The starting design was an 86-residue minibinder that sat against General stress protein 26 from Bacillota, using mainly its second helix, its fourth strand and the loop between them. All structures and outcomes described here are a model's predictions, plausible but never checked by experiment.

Target sequence: MSQEKLKQQIEHILEDSSVGTMATVKKQMPHSRYMTFFHENLTLYTPTNKETDKAEDIEANPYTHIILGYEGEGFGDTYVEYEGKVSFNESQELKDQLWNDRMKLYFDGPNDPKLTILEIKPLHIRLMNKKGESPQELNLS

Starting binder: GRDAALLFINFPDGLSEAEQADLRASLERALGDRARLEFLKGGRQLRVDYRSEEAREIILAIVEVLKSFTKRNGIDPEDIQIALKR

The predicted pose of the binder on its target:
Amino acid sequence: MSQEKLKQQIEHILEDSSVGTMATVKKQMPHSRYMTFFHENLTLYTPTNKETDKAEDIEANPYTHIILGYEGEGFGDTYVEYEGKVSFNESQELKDQLWNDRMKLYFDGPNDPKLTILEIKPLHIRLMNKKGESPQELNLS
Amino acid sequence: GRDAALLFINFPDGLSEAEQADLRASLERALGDRARLEFLKGGRQLRVDYRSEEAREIILAIVEVLKSFTKRNGIDPEDIQIALKR
């Protein structure tokens, strides 16, 4: 598959699947949980409560591994494997842009002092589990 | 166009049968006939079917029920995801 088509397929999965797993490291031990992701191009964003264990772990080790798009169907259920580096984005403009009614479960509003946006830049992105094909790495350069 | 809508509420650790009954009763009280509820994956997922024209009211009601439900059952709301489906 060409790099151009590979990028289009990866972006399609990112757009079609908003819930994925996010792995972090705490003192050499992996931890993972489901997170809701927004994307712009290949950058991922996830609203997060900065007072959680995962936020503390990310401050100590900003590297993450994310899986998006797997629907539980097994062989041929294509998904994205995304290695990235996390930063904390405190932009009120970004918080307002991402704000939605579901976030009221976690936060009092887009101005909640506990709200931060995890911004995740890609280091490696692979298209996985495509029938008849090996993993395909997207060229990020 | 499209008048049916679907969302999933994910509970990664799963809900006990008692927690499922609690949540179902609370949601039925809040939503009535406006939504259909089905627990899936042994209590790790709740499917909610509703009319798309009522989406905002349904989502806000679910959020309020989940806030109360998680507090009384000692569940961290950070562990819950609400995923909208097209």

On binder helix 2, Ile59, Leu60, Val63, Leu66 and Lys67 covered a helical patch formed by target Asp101, Lys104 and Leu105, while binder Arg56 paired with that aspartate. Loop residue Glu78 formed a salt bridge to target Lys54. Along strand 4, Ile80 and Ile82 made backbone hydrogen bonds to target Tyr106 and Arg102, respectively, and Gln81 lay against target Tyr34.

## Variant 1: positions 63 and 84

Changing Val63 to Leu and Leu84 to Met was strongly disfavored by the calculation. Val63 had rested on target Lys104 and Leu105, and Leu84 on target Arg102. The variant could not be placed reliably, so crowding by the longer side chains was only a possible explanation.

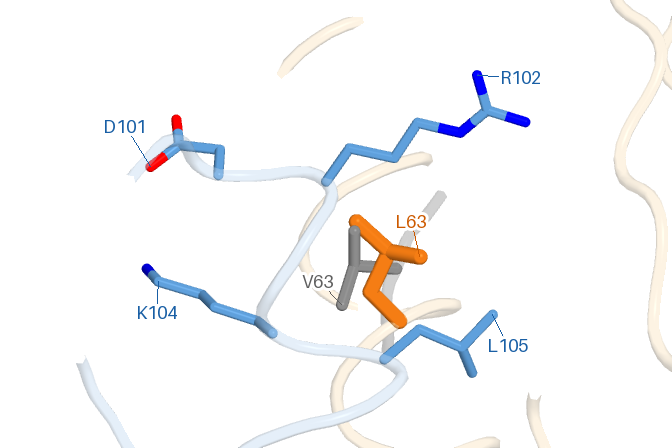
Val63 to Leu near target Asp101, Arg102, Lys104 and Leu105, with the old side chain gray, the new one orange and target residues blue. Throughout, dashed lines are the polar contacts of just the one model drawn; the text goes by what most predictions agree on, which may be fewer bonds.

## Variant 2: positions 80 and 84

With Ile80 to Leu and Leu84 to Tyr, the design scored far below the incumbent, still the starting sequence. The changes altered the branching against target Leu105 and put a large ring where leucine had met target Arg102. Either may have spoiled the fit, but no dependable arrangement emerged.

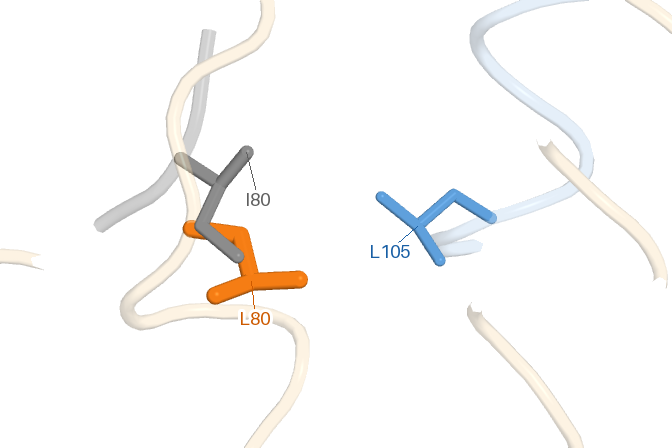
Ile80 to Leu beside target Leu105.

## Variant 3: positions 66 and 78

Leu66 to Val with Glu78 to Ala was predicted to destabilize the complex. Valine still reached target Leu105, but alanine gave up the salt bridge to target Lys54 and only grazed target Thr52. Losing the charge pair seemed the likelier cost.

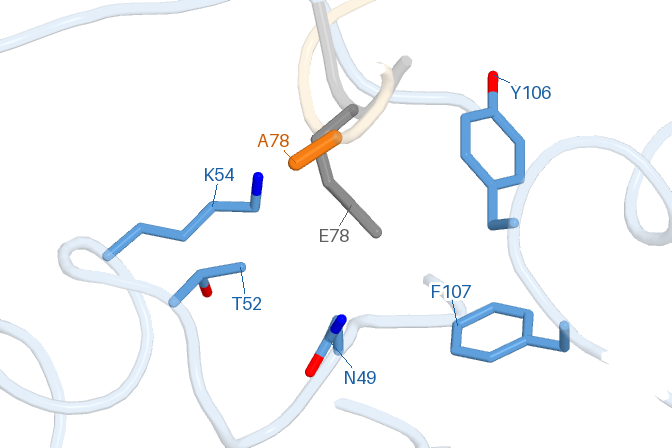
Glu78 to Ala near target Thr52, Lys54 and Tyr106.

## Variant 4: positions 60 and 86

The variant carrying Leu60 to Tyr and Arg86 to Glu was expected to be a much weaker binder. Leu60 had fitted against target Asp101 and Lys104, and Arg86 had paired with target Asp16. Extra bulk or repulsion between acids could have been responsible, though the modelled complex was too uncertain to tell.

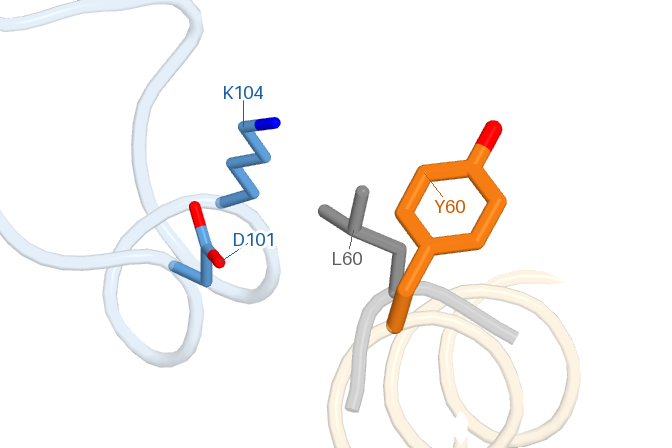
Leu60 to Tyr beside target Asp101 and Lys104.

## Variant 5: positions 63, 77 and 80

The calculation heavily disfavored Val63 to Leu, Pro77 to Ser and Ile80 to Val. All three original residues had touched target Leu105, so the changes may have disrupted its hydrophobic surroundings. As in the earlier variant containing Leu63, no trustworthy placement was found.

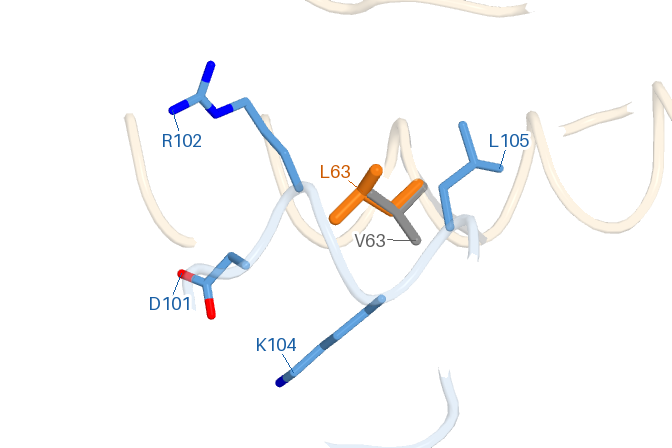
Val63 to Leu, with the variant overlaid on the earlier design's position, near target Lys104 and Leu105.

## Variant 6: positions 77, 81 and 84

Pro77 to Ala, Gln81 to Met and Leu84 to Ala together scored below the incumbent. Ala77 kept contact with target Leu105. Met81 lay against target Tyr34 and Met35 but lacked glutamine's hydrogen bond to the target backbone, and Ala84 hardly reached target Arg102. Salt bridges to target Lys54 and Asp16 also disappeared, as did binder Ile82's backbone hydrogen bond, suggesting a general loosening.

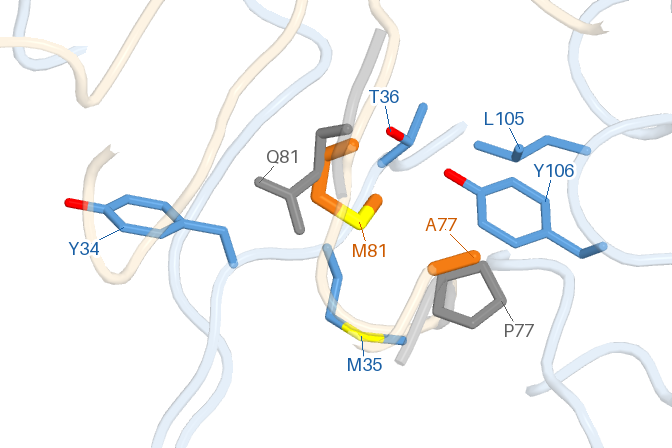
Gln81 to Met and Pro77 to Ala near target Tyr34, Met35 and Leu105.

## Variant 7: positions 8, 12 and 26

Phe8 to Ile, Pro12 to Glu and Ser26 to Asp were predicted to stabilize the complex, and this variant became the incumbent. Glu12 leaned on target Tyr34, which proline had only brushed, and binder Pro77 gained contact with target Tyr106. That packing may have helped, although positions 8 and 26, neither in steady contact, could have acted through the binder's fold.

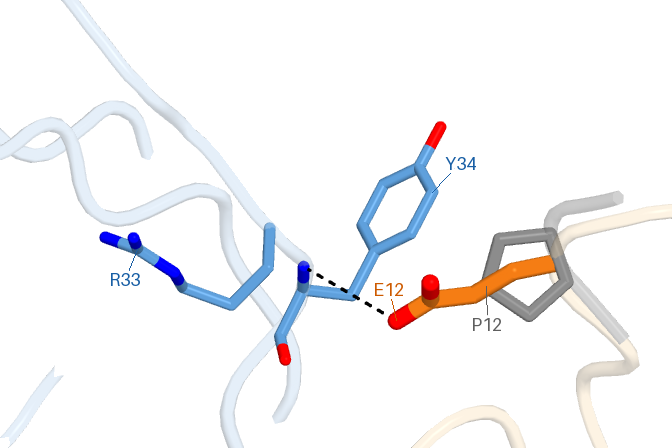
Pro12 to Glu beside target Arg33 and Tyr34.

## Variant 8: positions 78, 81 and 86

A weaker binder was expected from Glu78 to Ala, Gln81 to Glu and Arg86 to Gln. Glu81 added hydrogen bonds to target Thr36, while position 86 had no lasting contact before or after. Ala78 again forfeited the salt bridge to target Lys54, a loss that may have outweighed the new bonds.

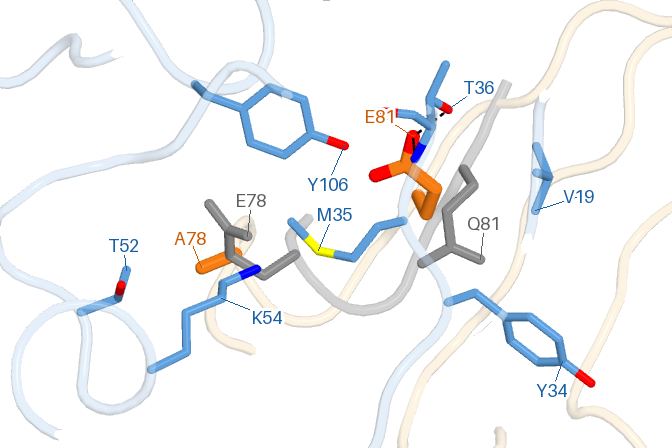
Gln81 to Glu and Glu78 to Ala near target Tyr34, Thr36 and Lys54.

## Variant 9: positions 11 and 57

Phe11 to Arg with Glu57 to Asp scored above the incumbent, and both changes were kept. Neither position engaged the target, so the effect was presumably indirect. Binder Ile8 now met target Tyr34, while binder Asn10 touched target Arg33 and hydrogen-bonded to the Tyr34 backbone. These gains may have offset the loss of binder Ile59's packing and of binder Lys67's hydrogen bond to target Lys104.

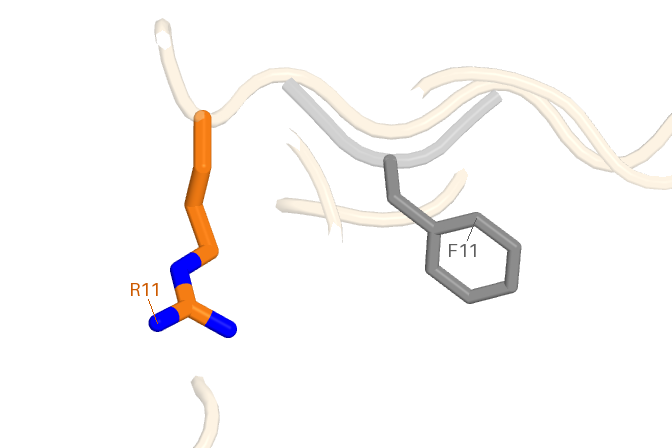
Phe11 to Arg, with the old binder overlaid on the new position and no target residue near enough to draw.

## Variant 10: positions 8, 83 and 84

The combination of Ile8 to Met, Ala83 to Thr and Leu84 to Asp was disfavored. Met8 kept the same partners, Thr83 added a hydrogen bond to target Ser18, and Asp84 exchanged packing on target Arg102 for a salt bridge. These contacts did not explain the decline, though binder Glu78 also lost a hydrogen bond to the backbone of target Asn49.

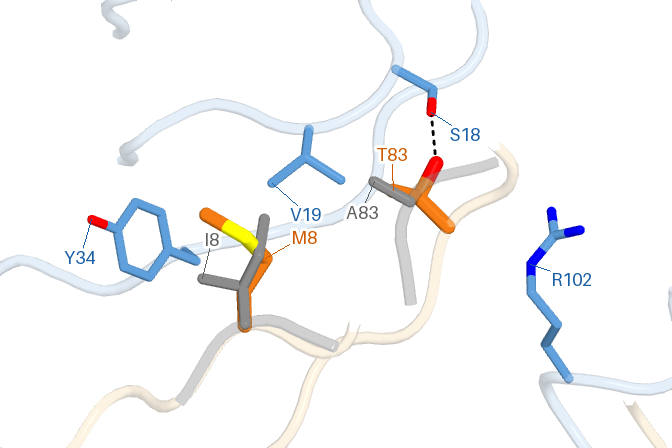
Ala83 to Thr and Ile8 to Met near target Ser18, Val19 and Tyr34.

## Variant 11: positions 10, 82 and 84

Shortening Asn10 to Ser, Ile82 to Val and Leu84 to Ala was predicted to destabilize the complex. Serine lost the contact with target Arg33 and the hydrogen bond to target Tyr34. Val82 preserved its interactions with target Arg102, but Ala84 fell almost out of reach. The smaller side chains probably left the interface less well filled.

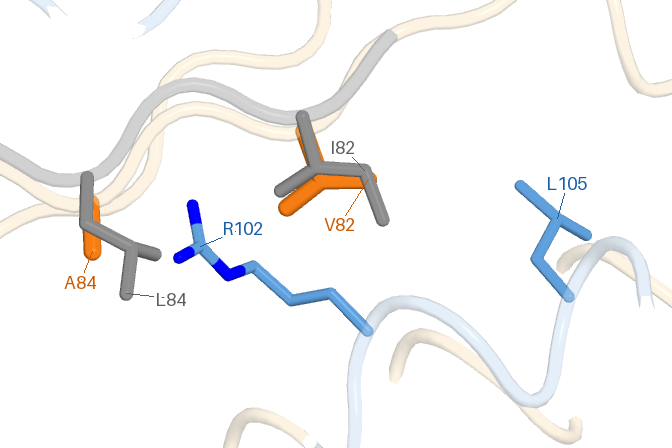
Ile82 to Val and Leu84 to Ala beside target Arg102 and Leu105.

## Variant 12: positions 8 and 70

The calculation favored Ile8 to Leu with Thr70 to Val, making this the new incumbent. Leu8 covered target Val19 and Tyr34 as isoleucine had, and position 70 remained without a steady target partner. Elsewhere, binder Glu78 gained packing and a hydrogen bond with target Thr48, perhaps reflecting a subtle shift in how the binder sat.

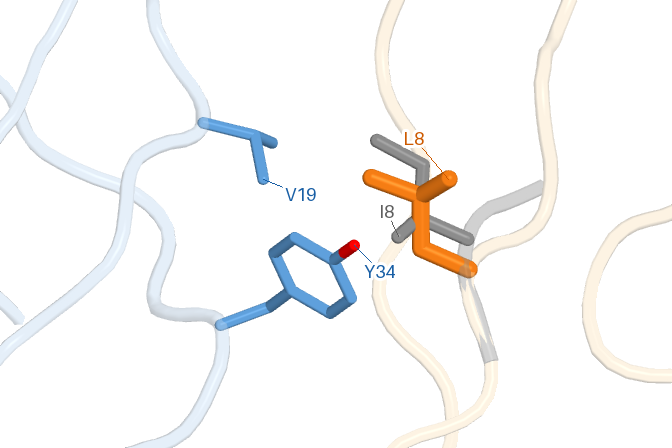
Ile8 to Leu beside target Val19 and Tyr34.

## Variant 13: positions 66 and 78

Leu66 to Tyr and Glu78 to Lys gave a design expected to be a far weaker binder. Glu78 had bonded to target Thr48, Asn49 and Lys54, and lysine there would face a like charge. Tyrosine might also have crowded target Leu105. Without a credible model of the complex, both explanations remained guesses.

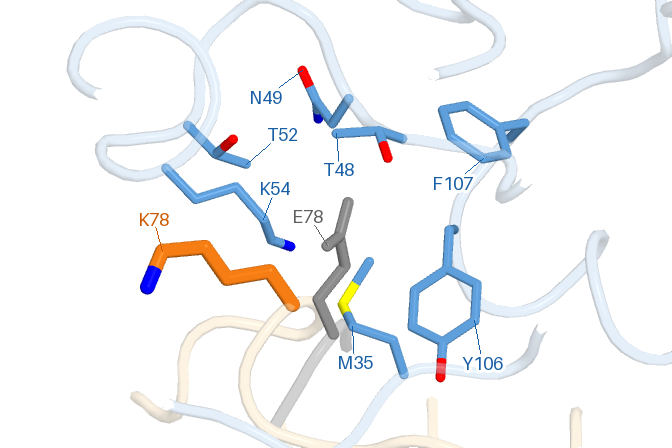
Glu78 to Lys near target Thr48, Asn49 and Lys54.

## Variant 14: positions 67 and 78

With Lys67 to Arg and Glu78 to Asp, the variant scored below the incumbent. Arg67 still touched target Leu105. Asp78 retained the salt bridge to target Lys54 but lost the hydrogen bonds to target Thr48 and Asn49, suggesting that glutamate's reach mattered alongside its charge.

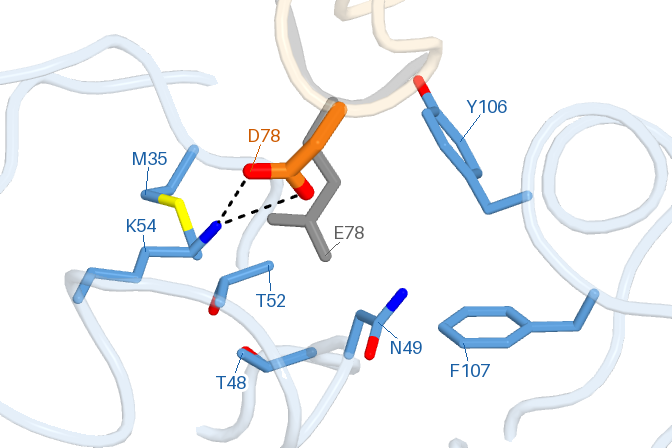
Glu78 to Asp near target Thr48, Asn49, Thr52 and Lys54.

## Variant 15: positions 82 and 85

Ile82 to Val paired with Lys85 to Pro was disfavored. The contacts offered little explanation: valine kept its hold on target Arg102, and Lys85 had only skimmed target Glu71. Proline, which lacks a backbone hydrogen-bond donor, may have disturbed strand 4, or valine may have filled its site less fully.

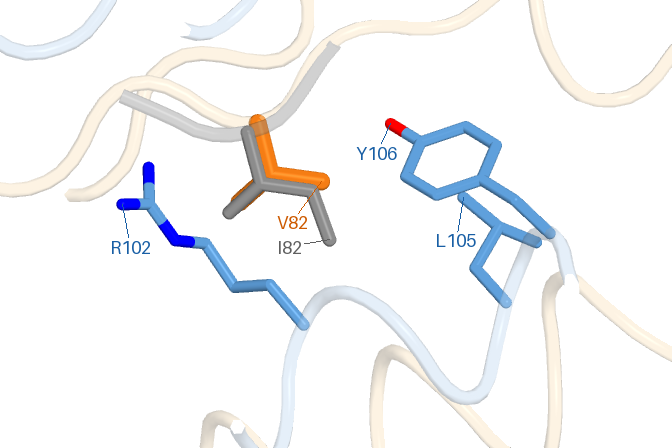
Ile82 to Val beside target Arg102, Leu105 and Tyr106.

## Variant 16: positions 60 and 81

Leu60 to Met and Gln81 to Tyr were predicted to destabilize the complex severely. Met60 touched target Lys104 as well as Asp101. Tyr81 hydrogen-bonded to target Lys54 but gave up glutamine's bonds to target Thr36 and its contact with target Tyr34. Binder Glu78 also lost target Thr48 and Asn49, so the ring may have upset this whole polar network.

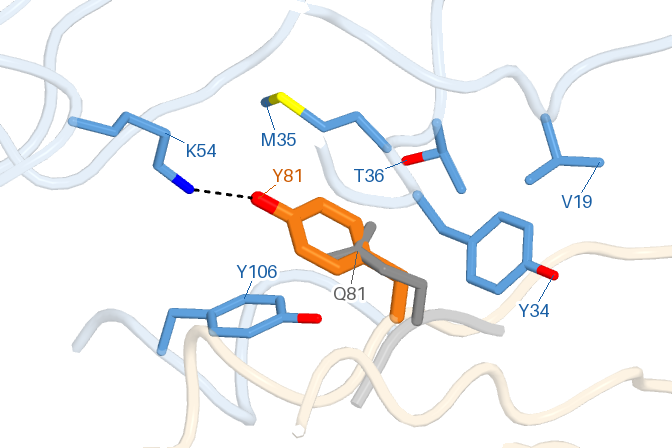
Gln81 to Tyr near target Tyr34, Met35, Thr36 and Lys54.

## Variant 17: positions 8, 59 and 80

The design with Leu8 to Val, Ile59 to Phe and Ile80 to Leu scored far below the incumbent. Phe59 gained packing on target Asp101 and Arg102, and Leu80 kept its backbone bond to target Tyr106. However, Val8 no longer reached target Val19, and binder Pro77 and Glu78 parted from target Leu105 and Thr48, respectively. The new shapes may have displaced the loop.

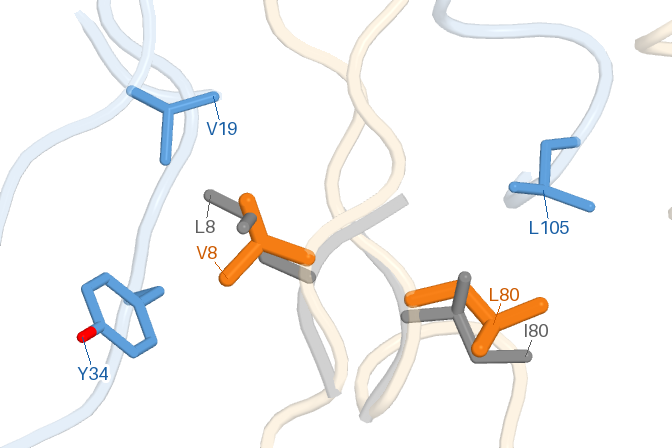
Leu8 to Val and Ile80 to Leu near target Val19, Tyr34 and Leu105.

## The resulting design

Variant 12 was the best overall and scored far above the start. It carried Phe8 to Leu (by way of Ile), Phe11 to Arg, Pro12 to Glu, Ser26 to Asp, Glu57 to Asp and Thr70 to Val, and its interface was predicted with confidence.

Final binder: GRDAALLLINREDGLSEAEQADLRADLERALGDRARLEFLKGGRQLRVDYRSEEARDIILAIVEVLKSFVKRNGIDPEDIQIALKR

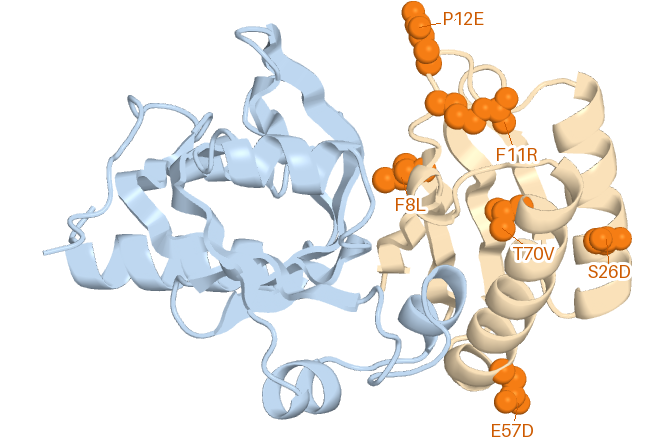
The final complex, with the target pale blue, the binder pale orange and side chains that differ from the start as orange spheres.

## What this target wanted

Changes always came in groups, so preferences at single positions remained inferences. The gains came from changes at the rim of the interface or away from it, with the central contact residues left in place.

Against the target helix bearing Asp101, Arg102 and Leu105, the predictions favored moderately sized nonpolar side chains: binder Leu60, Val63, Leu66, Pro77, Ile82 and Leu84, supported by Arg56's salt bridge and backbone bonds from Ile80 and Ile82. On the target's strands, they favored binder Leu8 and Ala83 over target Val19, with the amides of binder Asn10 and Gln81 bonding to target Tyr34 and Thr36. Binder position 78 was best served by glutamate, whose length and charge suited target Thr48, Asn49 and Lys54.

The predictions disfavored variants that replaced binder Glu78, Ile80, Gln81 or Leu84, enlarged Val63 to Leu, or introduced aromatic rings at positions 59, 60, 66, 81 or 84.